A glutamine stood out at this site, a polar side chain able to give and accept hydrogen bonds beside a hydrophobic patch of leucine, isoleucine and alanine. It belonged to the target, a four-helix bundle protein from Chitinophagaceae, possibly one domain of a longer chain.

Target sequence: MENKYVDLEQRTERFSLAIRDFCVKIKKDTINLEYIKQVVRSAGSVGANYIEANDGLGNKDKKMKIRISKKEAKESAYWLRHVLVYEKVDLEKIKLELISEAQQLVLIFAAILRKLDD

Starting minibinder, 69 residues: QLVKPTIEALEAIAYAFGVGPEFWDELAREKGLSVEEVKERVREAYYRMGYKTDLDAEELRRIVREALQ

Predicted complex (target, then binder):
């Protein structure tokens, strides 16, 4: 039976969906539209590459996909810092929470990569 | 950039090293501590160590043992 207690596939999907939901709430001016495009892509790529890493790949290919997931999590934090929330306190709080989650995902992927190097 | 892990991230990292939720309960009982205190001590030590150790069962026991000395 598959153990789902700490399911990283689910966590990365939640992250991508939380980014989507945040982007639905923010102002869609010409500047923010560029940042929204970038962060929606990068956040979705975190989980997509992690799912591929779990798809029966050899160790080298698995590490490659997890390195990409880590990179995309870093990039998601980067683009989030660019999104303008126009002093809306509730949106600023959500933005900071998403940045924190992206940083936590980076830590998790880094640990998995170190384990795979054993 | 080095950030402190949340408890949830610590759990996910330890899980990658084969540590499930029942081990945290076992370690807490073994040391006479709450699960929360065990996880907090491991979290602080892991952060201080720069994320450079495996969080498997052997290392978790060592980390908590050293934190109590």
């Amino acid at each position: 039976m598959e153990n789902k207690y700490v399911d990283l596939e689910q966590r990365t999907e939640r992250f991508s969906l939380a980014i989507r939901d945040f982007c639905v709430k923010i102002k869609k001016d010409t500047i923010n539209l560029e940042y929204i495009k970038q962060v929606v892509r990068s956040a979705g790529s975190v989980g997509a590459n992690y799912i591929e890493a779990n798809d029966g790949l050899g160790n080298k290919d698995k590490k490659m996909k997890i390195r990409i997931s880590k990179k995309e999590a870093k990039e998601s934090a980067y683009w989030l810092r660019h999104v303008l929330v126009y002093e809306k306190v509730d949106l600023e709080k959500i933005k900071l929470e998403l940045i924190s989650e992206a940083q936590q995902l980076v830590l998790i992927f880094a640990a998995i990569l170190r384990k795979l190097d054993d | 950039q080095l950030v402190k892990p949340t408890i949830e991230a610590l759990e996910a990292i330890a899980y990658a090293f084969g540590v499930g939720p029942e081990f945290w309960d076992e370690l807490a009982r073994e040391k006479g501590l709450s699960v929360e205190e065990v996880k907090e001590r491991v979290r602080e030590a892991y952060y201080r160590m720069g994320y450079k150790t495996d969080l498997d069962a052997e290392e978790l026991r060592r980390i908590v043992r050293e934190a109590l000395q």

All structures and binding effects described here were computed, and none was measured.

At the start, the binder's Lys4 and Thr6 hydrogen-bonded to that glutamine, Gln104. Its first helix lay against the target's Ile108, Ala111 and Lys115, while a loop carrying Tyr51, Thr53 and Asp54 met the target's Arg114. Each design was made from the best so far, the parent, and compared with it.

Changing threonine 53 to aspartate gave a design predicted to bind more weakly. Thr53 had hydrogen-bonded to the target's Arg114 through its backbone, which aspartate could also do in principle. The design had no reliable pose, so the cause stayed unclear.

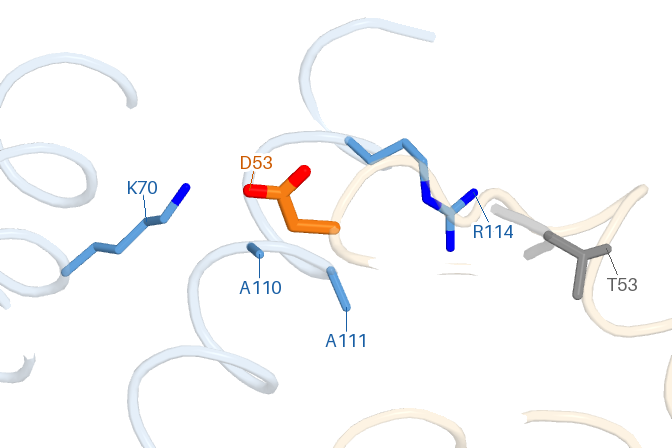
Threonine 53 to aspartate on the parent's pose, with the old side chain gray, the new one orange, and the target's Lys70, Ala110, Ala111 and Arg114 blue. Throughout, dashed lines are the polar contacts of just the one model drawn; only those that persist from model to model count as bonds in the text.

With glutamate 8 to alanine, in the first helix, binding was predicted to be weaker. Both residues only grazed the target's Arg11. Removing a negative charge near that arginine may have cost some attraction even without close contact.

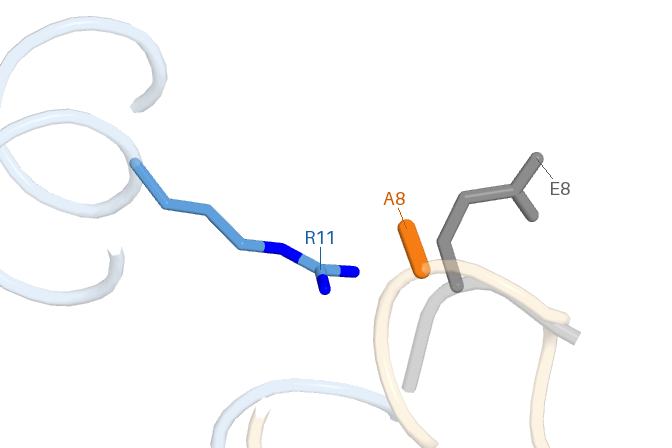
Glutamate 8 to alanine, beside the target's Arg11.

Isoleucine 13 to valine, together with tyrosine 51 to histidine, was predicted to bind far more weakly. Ile13 had rested on the target's Ile108 and Ala111, and Tyr51 had covered Leu107 while its backbone bonded to Arg114. No dependable pose emerged. Both replacements offered less hydrophobic surface, but their effects could not be separated.

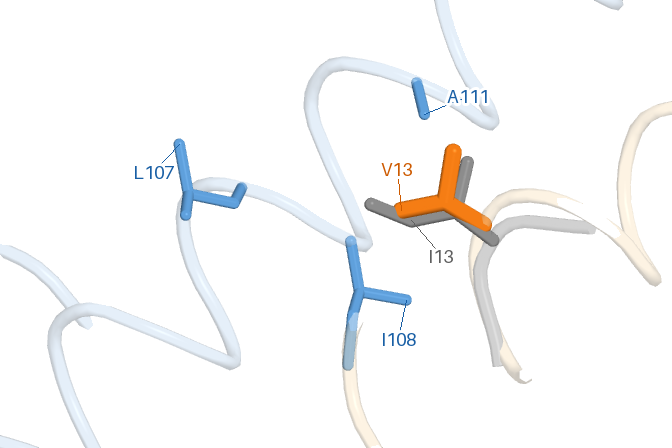
Isoleucine 13 to valine, with the target's Leu107, Ile108 and Ala111.

A design carrying only isoleucine 13 to glutamate was also predicted to bind far more weakly, and could not be placed with confidence. Against the target's Ile108 and Ala111, a carboxylate would probably have lost its water without gaining a partner.

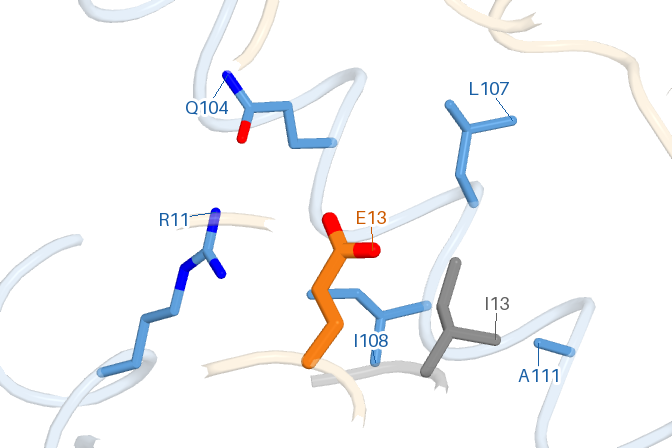
Isoleucine 13 to glutamate, with the target's Arg11, Gln104, Leu107, Ile108 and Ala111.

Alanine 9 to threonine, in the first helix, was predicted to bind more tightly. Alanine had touched the target's Gln104 and Ile108. Threonine kept both contacts, reached Leu107, and hydrogen-bonded to Arg11 and Gln104. The binder's Ile13 also gained Leu107, although Thr6 lost a hydrogen bond to Gln104. With a methyl and a hydroxyl, threonine seemed suited to this border between hydrophobic and polar surface. This design became the parent.

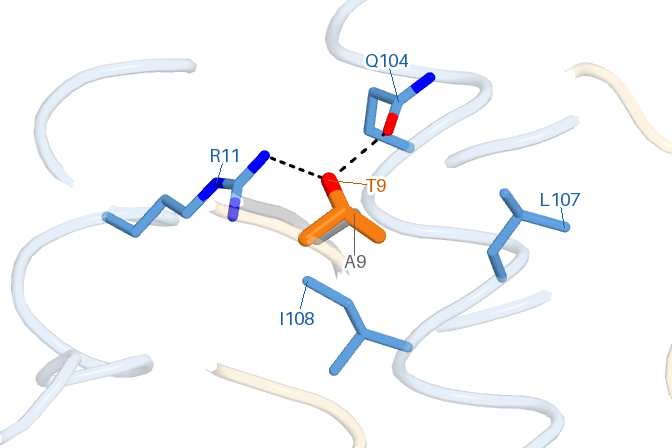
Alanine 9 to threonine, among the target's Arg11, Gln104, Leu107 and Ile108.

Lysine 4 to leucine, in the opening loop, weakened predicted binding. Either residue made the same backbone hydrogen bond to the target's Gln104, so the contacts did not account for the difference.

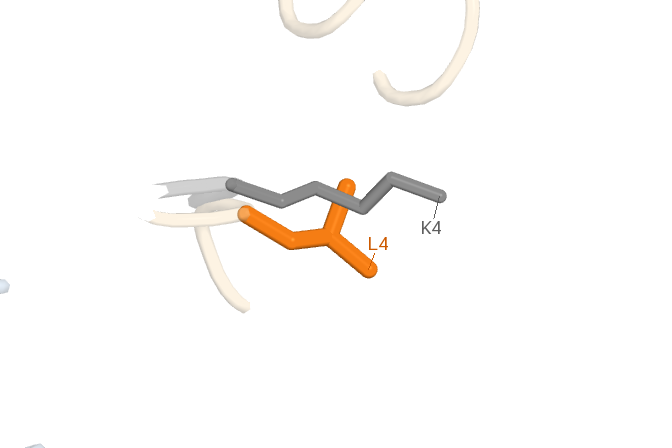
Lysine 4 to leucine, with no target residue near enough to draw.

When lysine 4 to methionine was combined with threonine 9 to tryptophan, the design was predicted to bind much more weakly. No reliable pose remained to show the fate of their bonds to the target's Gln104. Tryptophan was plausibly too bulky for the space Thr9 had filled, though the methionine may have contributed.

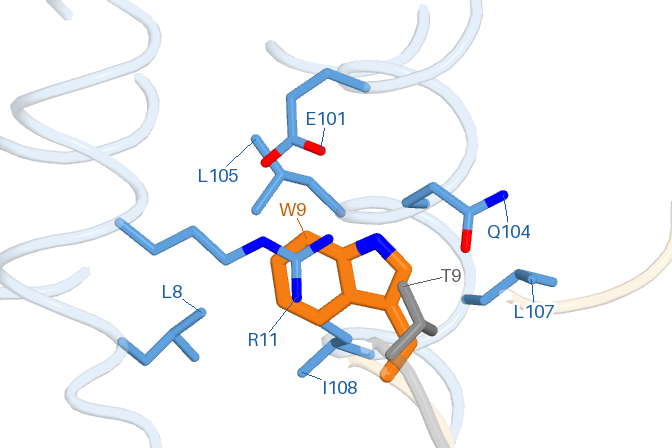
Threonine 9 to tryptophan on the parent's pose, near the target's Arg11, Gln104, Leu107 and Ile108.

Threonine 9 to lysine was predicted to bind far more weakly too, again without a settled pose. The edit replaced a compact hydrogen-bonding residue with a long cation, which probably crowded the site and repelled the target's Arg11.

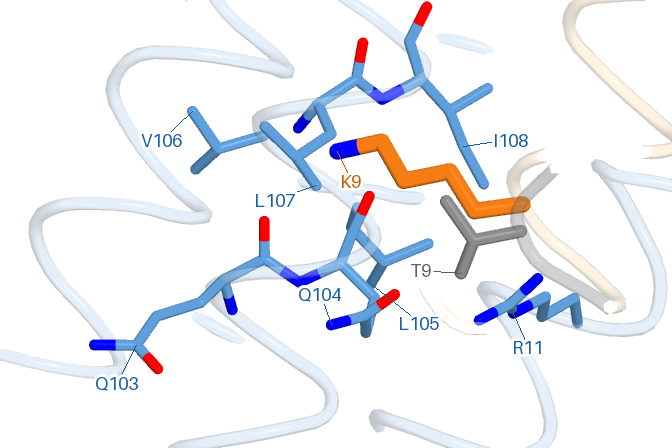
Threonine 9 to lysine on the parent's pose, near the target's Arg11, Gln104, Leu107 and Ile108.

For threonine 9 to valine, the prediction was much weaker binding. Valine, nearly the same shape, still lay against the target's Gln104, Leu107 and Ile108, but the hydrogen bonds to Arg11 and Gln104 were gone. The binder's Ala12 and Ile13 also left Ile108, while Ala12 and Tyr15 picked up the target's Asn3. Swapping hydroxyl for methyl thus suggested that those hydrogen bonds helped seat the helix.

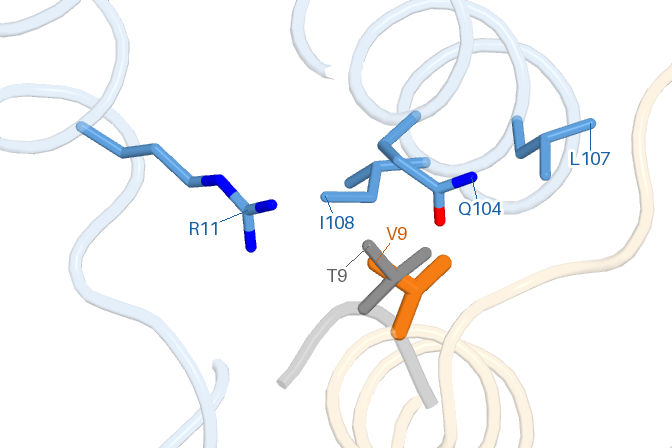
Threonine 9 to valine, with the target's Arg11, Gln104, Leu107 and Ile108.

Threonine 9 to glutamine, paired with tyrosine 46 to aspartate, was predicted to bind far more weakly and yielded no trustworthy pose. Glutamine could form hydrogen bonds, but was perhaps too long to reproduce threonine's. Tyr46, in the third helix, had made no lasting target contact, yet its replacement could have disturbed the binder's fold.

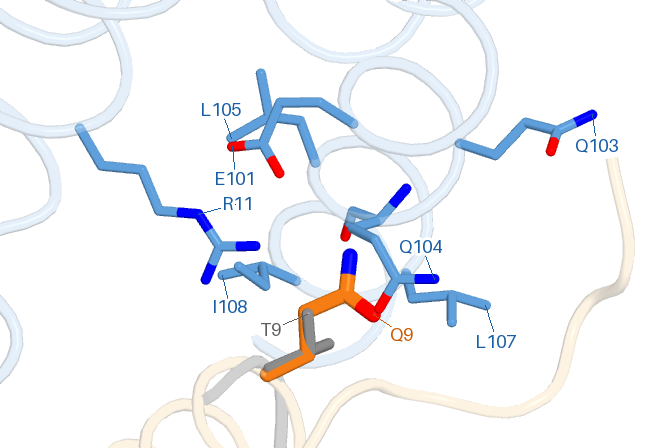
Threonine 9 to glutamine on the parent's pose, near the target's Arg11, Gln104, Leu107 and Ile108.

Lysine 4 to tyrosine with threonine 53 to aspartate was predicted to bind about as tightly as the parent. Tyr4 preserved the backbone bond to the target's Gln104. Thr53 had no stable contact in this parent, whereas Asp53 formed salt bridges with the target's Lys70 and Lys74 and touched Ala110. These new contacts brought no net gain, and neither edit was kept.

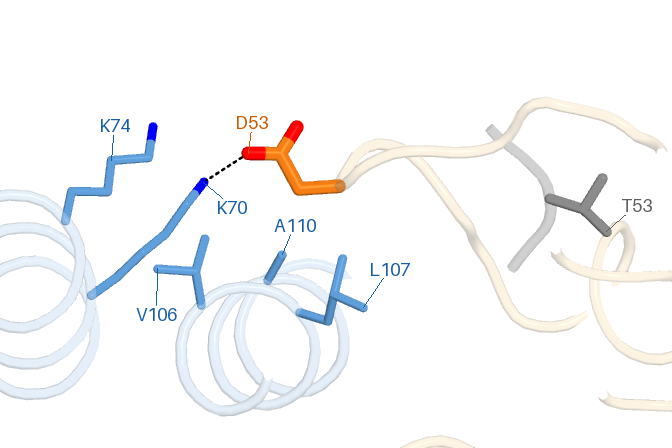
Threonine 53 to aspartate, the parent laid onto the new pose, with the target's Lys70, Lys74, Val106, Leu107 and Ala110.

The pair of glutamate 11 to arginine and tyrosine 51 to aspartate was predicted to bind much more weakly, with no confident placement. In the parent, the binder's Glu11 had no consistent target contact and Tyr51 only brushed the target's Arg114, so lost contacts explained little. Added positive charge near a basic surface, or loss of the aromatic ring, could have been responsible.

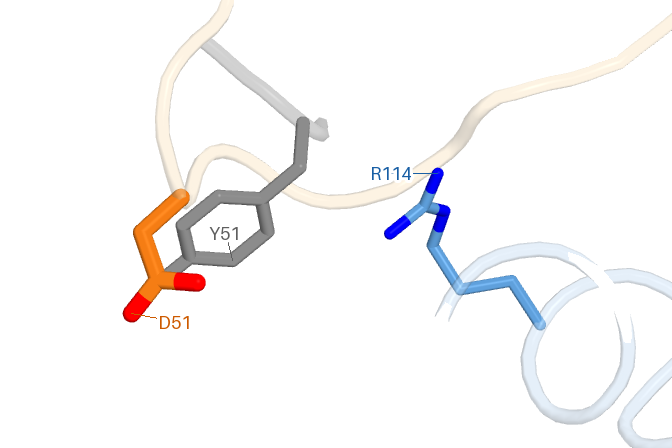
Tyrosine 51 to aspartate on the parent's pose, beside the target's Arg114.

Valine 3 to threonine plus lysine 4 to tyrosine produced a design predicted to bind more tightly. Val3 had touched the target's Gln103 and Leu107, while Thr3 touched only Gln103. Tyr4 retained the backbone bond to Gln104, and the binder's Thr6 regained its hydrogen bond there. The opening loop may have sat better as a result, though neither edit could be credited alone. Both were carried forward in the new parent.

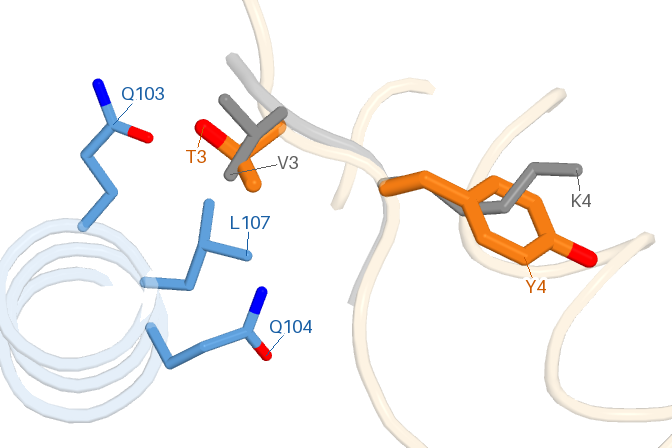
Valine 3 to threonine and lysine 4 to tyrosine, with the target's Gln103, Gln104 and Leu107.

Threonine 53 to aspartate, now with glutamate 59 to methionine, was predicted to bind far more weakly. Position 53 traded its backbone bond to the target's Arg114 for contact with Ala110, and position 59, in the fourth helix, had no steady contact either way. The binder shifted: Ala16 reached the target's Ile112, and Phe17 and Asp56 reached Arg114. Meanwhile Thr6 lost a hydrogen bond to Gln104, Tyr15 left the target's Tyr5, and Tyr51 left Leu107. The new contacts apparently failed to compensate, and either edit might have caused the shift.

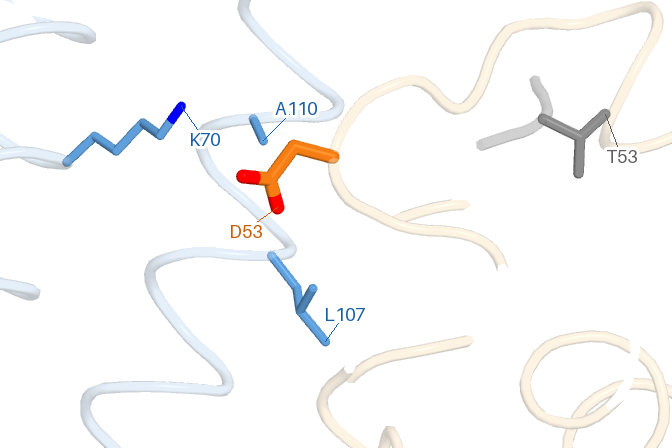
Threonine 53 to aspartate, the parent laid onto the new pose, with the target's Lys70, Leu107 and Ala110.

Weaker binding was predicted for phenylalanine 23 to aspartate, in the second helix. Neither residue had a lasting hold on the target, yet hydrogen bonds from Thr6 to the target's Gln104 and from Tyr51 to Arg114 disappeared. The binder's Asp54 also moved away from the like-charged Asp118. Phe23 may have supported the fold that positioned those loops.

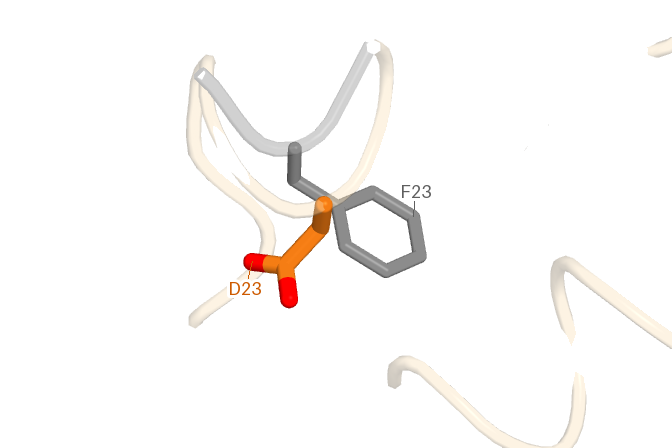
Phenylalanine 23 to aspartate, with no target residue near enough to draw.

Glutamate 8 to phenylalanine was predicted to bind much more weakly and gave no reliable pose. In this parent, Glu8 lay against the target's Arg11, bonded to it through the backbone, and formed a salt bridge with Arg14. Like alanine earlier, phenylalanine removed the charge that probably suited these arginines.

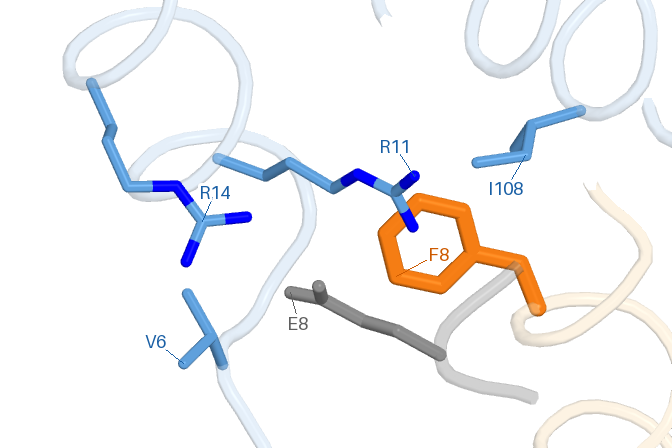
Glutamate 8 to phenylalanine on the parent's pose, with the target's Val6, Arg11, Arg14 and Ile108.

The best design overall combined valine 3 to threonine, lysine 4 to tyrosine and alanine 9 to threonine. It had a confidently modelled interface and was predicted to bind far more tightly than the starting design.

Final sequence: QLTYPTIETLEAIAYAFGVGPEFWDELAREKGLSVEEVKERVREAYYRMGYKTDLDAEELRRIVREALQ

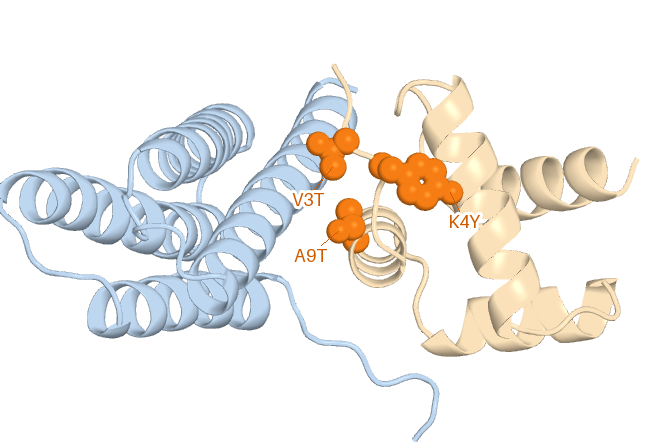
The final complex, target pale blue and binder pale orange, with side chains that differ from the start as orange spheres.

For this target, the predictions favored a small hydroxyl-bearing residue at binder position 9, where threonine linked Arg11 and Gln104 and touched Leu107 and Ile108. They also favored glutamate at 8, facing the target's Arg11 and Arg14, and hydrophobic isoleucine at 13, over Ile108 and Ala111. Threonine 3 and tyrosine 4 were favored as a pair, in a loop where Tyr4 and Thr6 held Gln104. The second loop did best unchanged, with Tyr51 on Leu107 and Tyr51, Thr53 and Asp54 holding Arg114.

The predictions went against longer or purely hydrophobic replacements for Thr9, uncharged residues at 8, and a carboxylate at 13 or at 23, away from the interface. Aspartate at 53 never belonged to a design predicted to bind more tightly, even when it formed salt bridges.